# Minibinder edits against a Nannocystis DUF2262 protein

The target is a DUF2262 domain-containing protein from Nannocystis.

Target sequence: MSEARRRAETIAARIRAGSQFSIEGREVRIRNADGSSSWTVLNIQELAELETILAEGSRAVDVAGVGRLTASSLGWQGTDDGGVRVLVVDVEDADLVSTVQAAMAQVRAHLEAAKQQLADWMTRKVPLWRAGEARSEAKVRESLRLDAVTVYAAGEATLLFSAGDLVAGHTAAIDLDPKGTPEWPRLEG

Starting binder: NTKRHIGFWIRKFVEYGLGDDPTFVDLINRLKATDDPAEKERILQQLKDYYYEQTGDYAPPIIY

Modelled complex:
Amino acid sequence: MSEARRRAETIAARIRAGSQFSIEGREVRIRNADGSSSWTVLNIQELAELETILAEGSRAVDVAGVGRLTASSLGWQGTDDGGVRVLVVDVEDADLVSTVQAAMAQVRAHLEAAKQQLADWMTRKVPLWRAGEARSEAKVRESLRLDAVTVYAAGEATLLFSAGDLVAGHTAAIDLDPKGTPEWPRLEG
Amino acid sequence: NTKRHIGFWIRKFVEYGLGDDPTFVDLINRLKATDDPAEKERILQQLKDYYYEQTGDYAPPIIY
């Protein structure tokens, strides 16, 4: 990979993560997600590479029951109507729609079982609370909010939950196998 | 499980806007391509080091 392509890939990644960008001449300006601004100046080769990458990254598909997914280097990304972030990894383009629809249907069908198993694991394995606060499995389960789903080639998924202060800022996660069976409860940072 | 590691690292790099970073993408593709446990371990360490180099953060270990 050329140095110009490498630099253009890095800039494209920052553009995709930000809220706004502009290109004027050889200057790229980015409004970052945190509200700050950054900018850089490209040579002609870097700019041509960036324009190619951005054109590739504009590929999108609307997936019924899920939402709009946009292509990236390692998969597809989007956000459903409920605000759940969706990441699709290692799924061939020809199988994208069928795989994501099936996986998200499995997520909806098994969500409560997954929350139950994750909450049960959390109450046993993680010192979660200050002294004197209730840490019942039911309270843990009620605190779990599905934030994101990662979908894989065979239709397995990882479900990612926020739990507010209960997990000190970690993400609580659990997998679903292709049949919807919850597995591997864990904390991710 | 290699699949969980791949998902984890893609999410971490995407959080920082680095999901298309060419070094990151290369490391993930190499991780997917190998069946050698020693090579997998080396690549996972390279992902940790590169994440720190780019972000200033260490990814906390996964707690099972």

No binder here was made or tested; all structures and binding effects are computed predictions.

## Round 1: lysine 12 to glutamate, glycine 19 to alanine

Binder Lys12 hydrogen-bonds to the backbone of target Gly189, while binder Gly19 grazes target Ser73 and Leu74. Given these edits, the variant is expected to bind less well than the starting design, the current lead. Ala19 stays peripheral, but Glu12 loses the hydrogen bond, plausibly because a carboxylate cannot donate one.

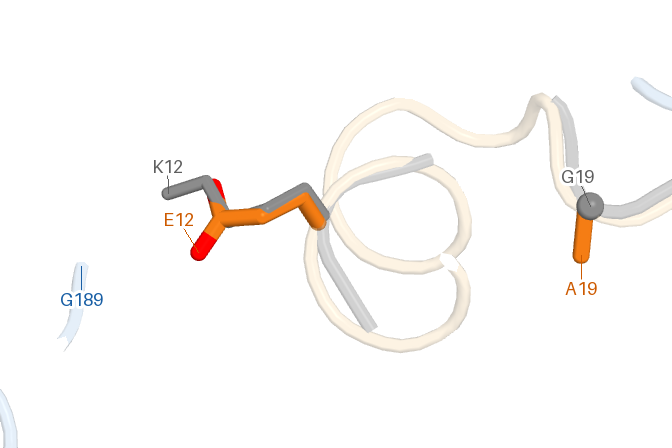
Glycine 19 to alanine and lysine 12 to glutamate, with target Gly189; old side chains are gray, new ones orange and target residues blue. Only one of the repeated predictions is pictured each time, with dashes for its possible hydrogen bonds; only those that persist from model to model count as bonds in the text.

## Round 2: arginine 11 to histidine, isoleucine 28 to tyrosine

Binder Arg11 hydrogen-bonds to target Thr150, lies against Leu160 and forms a salt bridge with Glu188; binder Ile28 touches target Leu74. The variant's affinity probably sinks below the current lead's. Tyr28 adds a hydrogen bond to target Asp90, but His11 trades the salt bridge for a hydrogen bond, and binder Ile10 leaves target Leu74. Either loss could contribute.

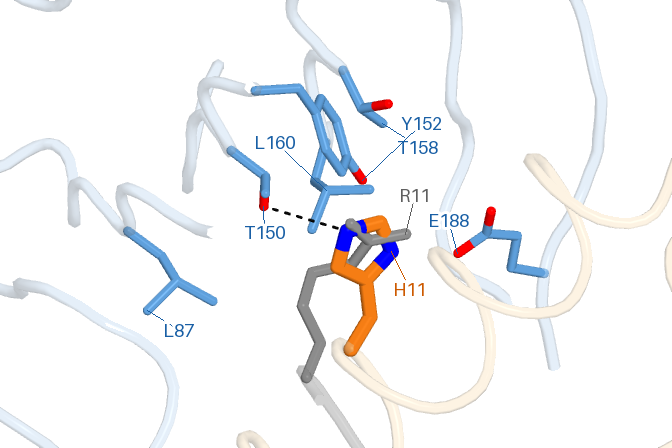
Arginine 11 to histidine, with target Thr150, Leu160 and Glu188.

## Round 3: arginine 4 to tryptophan, phenylalanine 24 to tyrosine

Binder Arg4 pairs with target Asp175 and rests against Trp184 and the like-charged Arg186; binder Phe24 touches target Leu74. The edits appear inconsequential for predicted binding. Tyr24 keeps its contact, and Trp4 hydrogen-bonds to target Asp175. Relief of charge repulsion may offset the lost salt bridge.

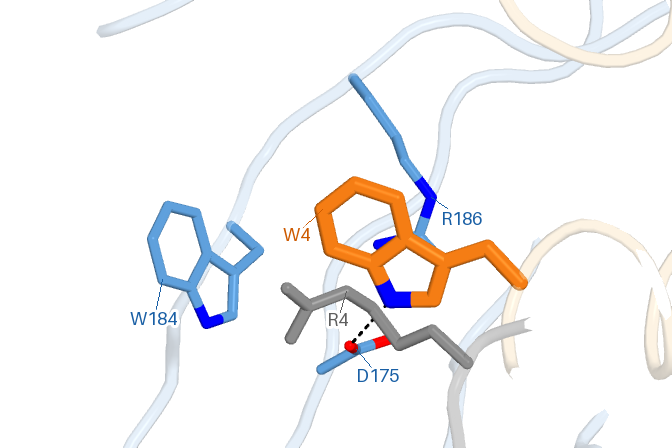
Arginine 4 to tryptophan, with target Asp175, Trp184 and Arg186.

## Round 4: lysine 3 to asparagine, phenylalanine 8 to tyrosine

Binder Lys3 touches target Tyr152 and pairs with Glu156; binder Phe8 lies against target Glu188. Set against the current lead, the variant's modelled binding is about the same. Both contact sites persist, with Asn3 hydrogen-bonding to target Glu156, so a neutral polar partner may suffice there.

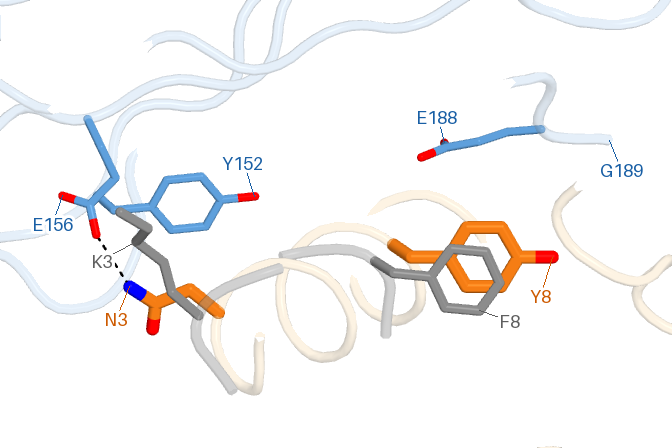
Lysine 3 to asparagine and phenylalanine 8 to tyrosine, with target Tyr152, Glu156 and Glu188.

## Round 5: aspartate 20 to histidine, lysine 32 to tyrosine

Binder Asp20, in a loop, pairs with target Arg16 and hydrogen-bonds to Ser73; binder Lys32 pairs with target Asp90. With these edits, binding is expected to fall far short of the current lead's. His20 still reaches target Ser73 and Tyr32 touches target Val89 and Asp90, but both salt bridges disappear, a likely cause.

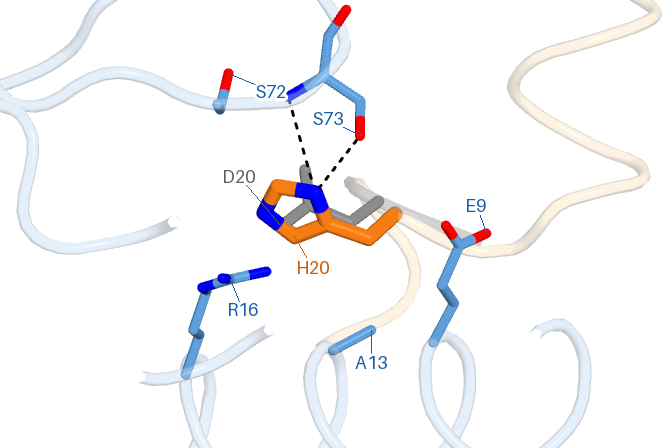
Aspartate 20 to histidine, with target Arg16, Ser72 and Ser73.

## Round 6: phenylalanine 8 to leucine, aspartate 21 to tryptophan

Binder Phe8 rests on target Glu188, and binder Asp21 only brushes target Ala13. Affinity probably drops far below the current lead's. The complex cannot be modelled reliably, so contacts offer no explanation.

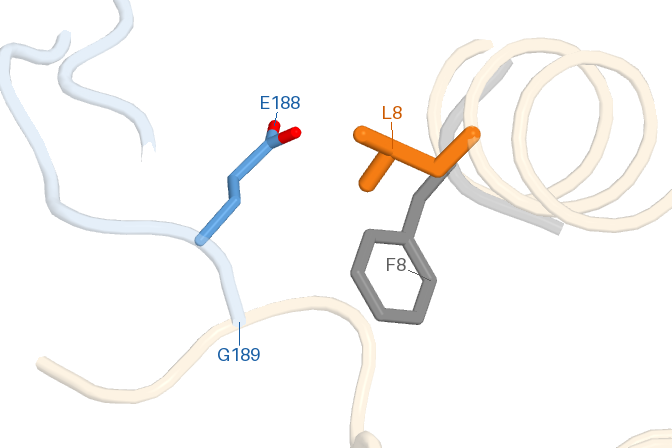
Phenylalanine 8 to leucine, with target Glu188 and Gly189.

## Round 7: lysine 3 to glutamine, glycine 17 to phenylalanine

Binder Lys3 engages target Tyr152 and Glu156; binder Gly17 skims target Ala13 and Ala17. The edits appear detrimental to predicted binding. Unlike asparagine, Gln3 keeps only target Tyr152. Phe17 finds no stable partner, and binder Asp20 loses its salt bridge to target Arg16, so either site may be responsible.

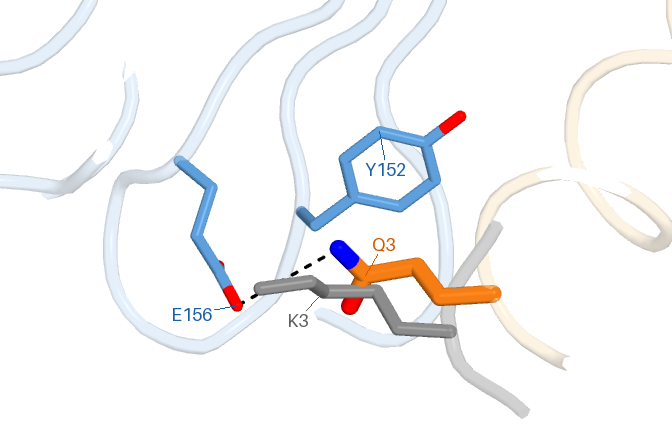
Lysine 3 to glutamine, with target Tyr152 and Glu156.

## Round 8: arginine 4 to lysine, lysine 12 to aspartate

Binder Arg4 contacts target Asp175, Trp184 and Arg186; binder Lys12 bonds to target Gly189. Compared with the current lead, computed binding is far inferior. Lys4 keeps the salt bridge but leaves target Arg186, and Asp12 has no lasting contact. With round 1, this suggests that an acid suits position 12 poorly, though neither round isolates it.

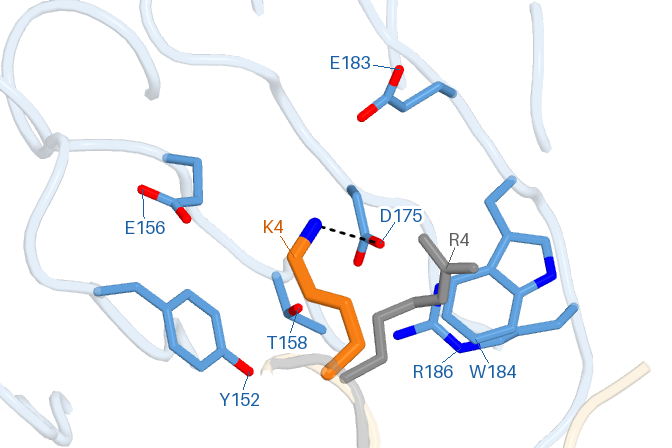
Arginine 4 to lysine, with target Asp175, Trp184 and Arg186.

## Round 9: aspartate 20 to histidine, isoleucine 63 to valine

Binder Asp20 engages target Arg16 and Ser73; binder Ile63, in the tail, meets target Leu187 through packing and a backbone hydrogen bond. Given these edits, the variant is expected to trail the current lead in binding. His20 hydrogen-bonds to both partners without a salt bridge, and the shorter Val63 keeps only the backbone bond. Both losses may matter.

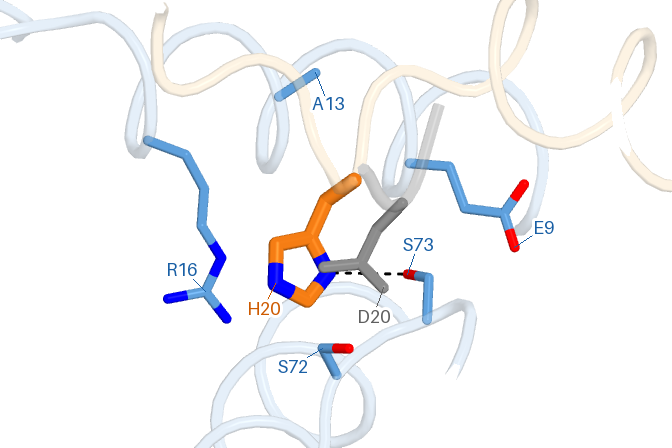
Aspartate 20 to histidine, with target Arg16, Ser72 and Ser73.

## Round 10: arginine 4 to tyrosine, tyrosine 64 to aspartate

Binder Arg4 and Tyr64 both touch target Trp184 and Arg186, and Arg4 also pairs with target Asp175. Affinity probably stays level with the current lead's. Tyr4 lies against target Trp184, and Asp64 hydrogen-bonds to it. Again, the salt bridge at position 4 seems dispensable.

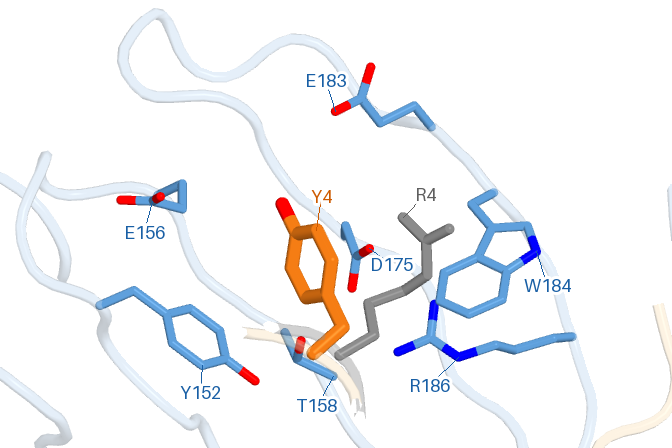
Arginine 4 to tyrosine, with target Asp175, Trp184 and Arg186.

## Round 11: arginine 4 to histidine, histidine 5 to aspartate

Binder Arg4 sits between target Asp175, Trp184 and Arg186; binder His5 has no stable contact. The edits appear beneficial to predicted binding, and the variant becomes the current lead. His4 hydrogen-bonds to target Asp175 and touches Tyr152 and Trp184, while the binder's tail gains contacts with target His170, Trp184 and Gly189. A compact, largely neutral ring may suit this mixed-charge site, although Asp5 could help without touching the target.

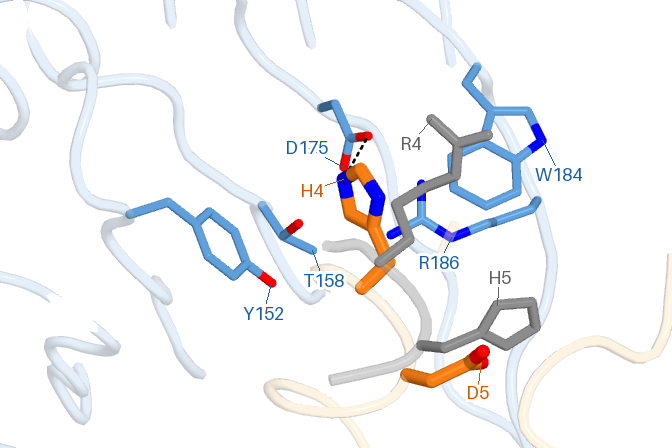
Arginine 4 to histidine and histidine 5 to aspartate, with target Tyr152, Asp175, Trp184 and Arg186.

## Round 12: aspartate 20 to proline, alanine 59 to glycine

Binder Asp20 hydrogen-bonds to target Ser73, and binder Ala59 grazes target Gly189. Set against the current lead, modelled binding is much weaker. Neither new residue holds a contact, and the tail loses some recent gains. Proline's side chain cannot hydrogen-bond, and glycine may loosen the tail.

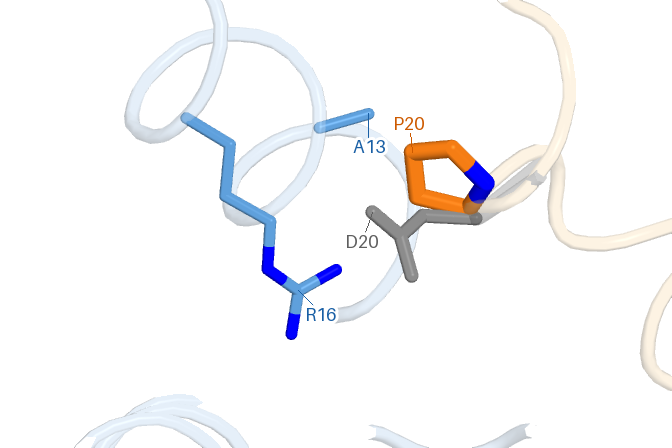
Aspartate 20 to proline, with target Ala13 and Arg16, the old binder overlaid on the new pose.

## Round 13: lysine 3 to arginine, lysine 12 to glutamate

Binder Lys3 pairs with target Glu156, and binder Lys12 bonds to target Gly189. With these edits, binding is expected to fall short of the current lead's. The pose shifts and Arg3 adds a salt bridge to target Asp175, but Glu12 forfeits its hydrogen bond and the tail sheds contacts. The acid at position 12 is again a suspect.

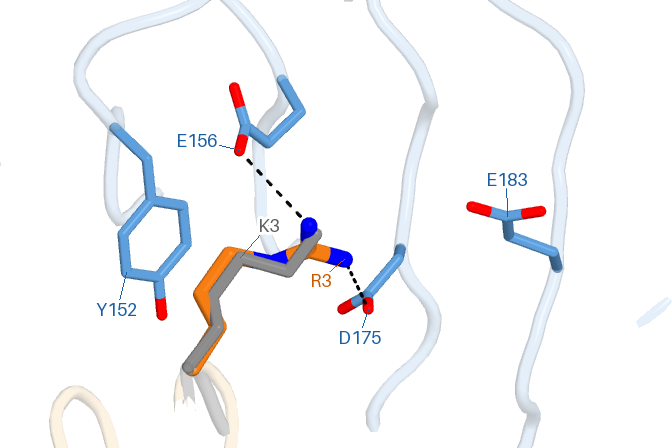
Lysine 3 to arginine, with target Tyr152, Glu156 and Asp175, the old binder overlaid on the new pose.

## Round 14: valine 14 to asparagine, glutamate 15 to aspartate

Binder Val14 only brushes target Gln77; binder Glu15 has no stable contact. Affinity probably rises above the current lead's, and both edits are carried forward. Asn14 hydrogen-bonds to target Gln77, while Asp15 stays unengaged. The pose shifts, bringing binder Lys3 to target Asp175 and binder His4 to target Arg186 at the cost of some tail contacts. The new amide pairing and the repositioning may both help.

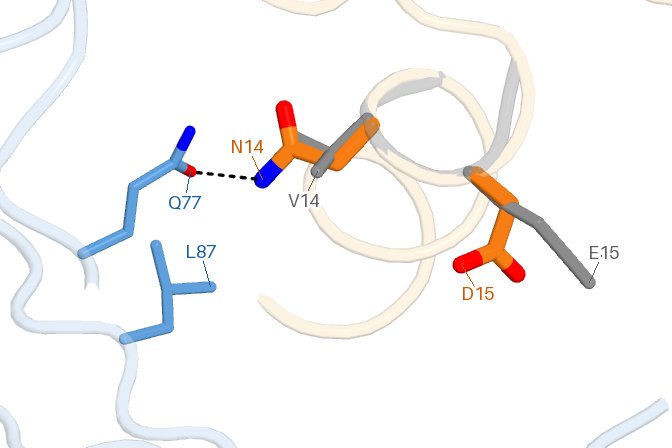
Valine 14 to asparagine and glutamate 15 to aspartate, with target Gln77 and Leu87, the old binder overlaid on the new pose.

## Round 15: histidine 4 to arginine, aspartate 20 to asparagine

Binder His4 hydrogen-bonds to target Asp175 and Arg186; binder Asp20 engages target Arg16 and Ser73. The edits appear unfavorable to predicted binding. Arg4 pairs with target Asp175, which binder Lys3 loses, and restores positive charge beside target Arg186. Asn20 keeps its hydrogen bonds but loses the salt bridge. Poorer charge matching at either site is plausible.

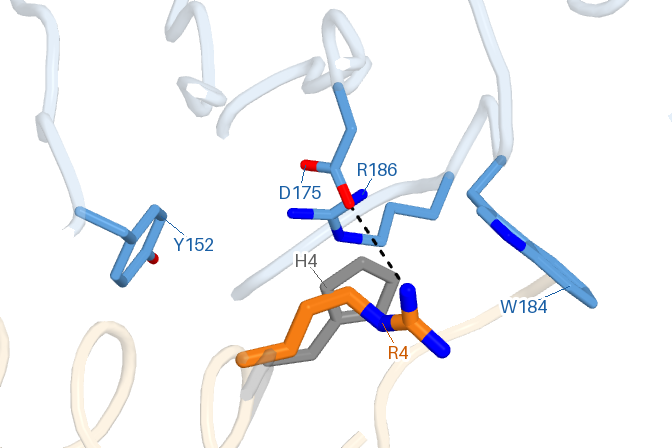
Histidine 4 to arginine, with target Asp175, Trp184 and Arg186.

## Round 16: phenylalanine 8 to histidine, proline 22 to histidine

Binder Phe8 covers target Glu188 and Gly189; binder Pro22 touches target Arg6, Glu9 and Thr10. Compared with the current lead, computed binding is essentially indistinguishable. His8 preserves the ring's contacts while His22 disengages, suggesting that proline's packing contributes little.

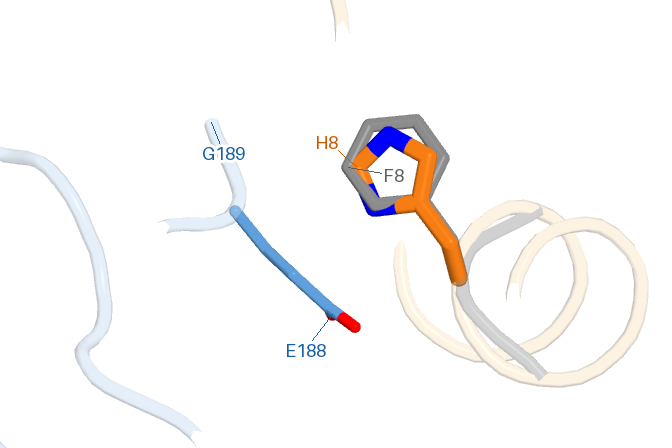
Phenylalanine 8 to histidine, with target Glu188 and Gly189.

## Round 17: proline 22 to isoleucine, isoleucine 63 to threonine

Binder Pro22 meets target Arg6, Glu9 and Thr10; binder Ile63 touches target Trp129 and bonds to the Leu187 backbone. Given these edits, the variant is expected to bind more weakly than the current lead. Ile22 touches target Ala13 instead, and Thr63 loses both partners. Since round 16 tolerates replacing the proline, the lost tail anchor is the likelier cause.

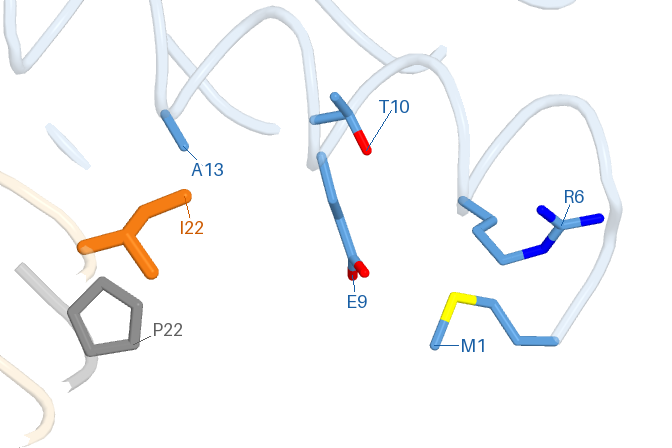
Proline 22 to isoleucine, with target Arg6, Glu9, Thr10 and Ala13.

## The final design and the target's preferences

The best design comes from round 14, carries His4, Asp5, Asn14 and Asp15, and is predicted to bind better than the start, with a confidently modelled interface.

Final binder: NTKHDIGFWIRKFNDYGLGDDPTFVDLINRLKATDDPAEKERILQQLKDYYYEQTGDYAPPIIY

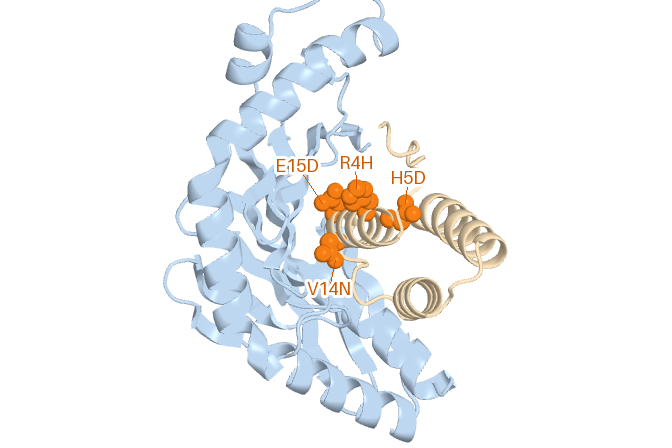
The final complex, with the target pale blue, the binder pale orange and changed side chains as orange spheres.

Because edits come in pairs, preferences at single positions are inferences. On the binder's first helix, the predictions favor a hydrogen-bond donor at position 3 that reaches target Glu156, histidine at 4 between target Asp175 and Arg186, and an aromatic ring at 8 over target Glu188. They also favor arginine at 11 for that same glutamate, lysine at 12 for target Gly189, and asparagine at 14 for target Gln77.

Elsewhere, they favor aspartate at 20 for target Arg16 and Ser73, lysine at 32 for target Asp90, and isoleucine at 63 beside target Trp129 and Leu187. Binder Ile10, Phe24, Val25 and Ile28 supply hydrophobic cover around target Leu74.

The predictions disfavor acids at position 12, neutral replacements at 20, smaller side chains at 63, and positive charge at 4 beside target Arg186.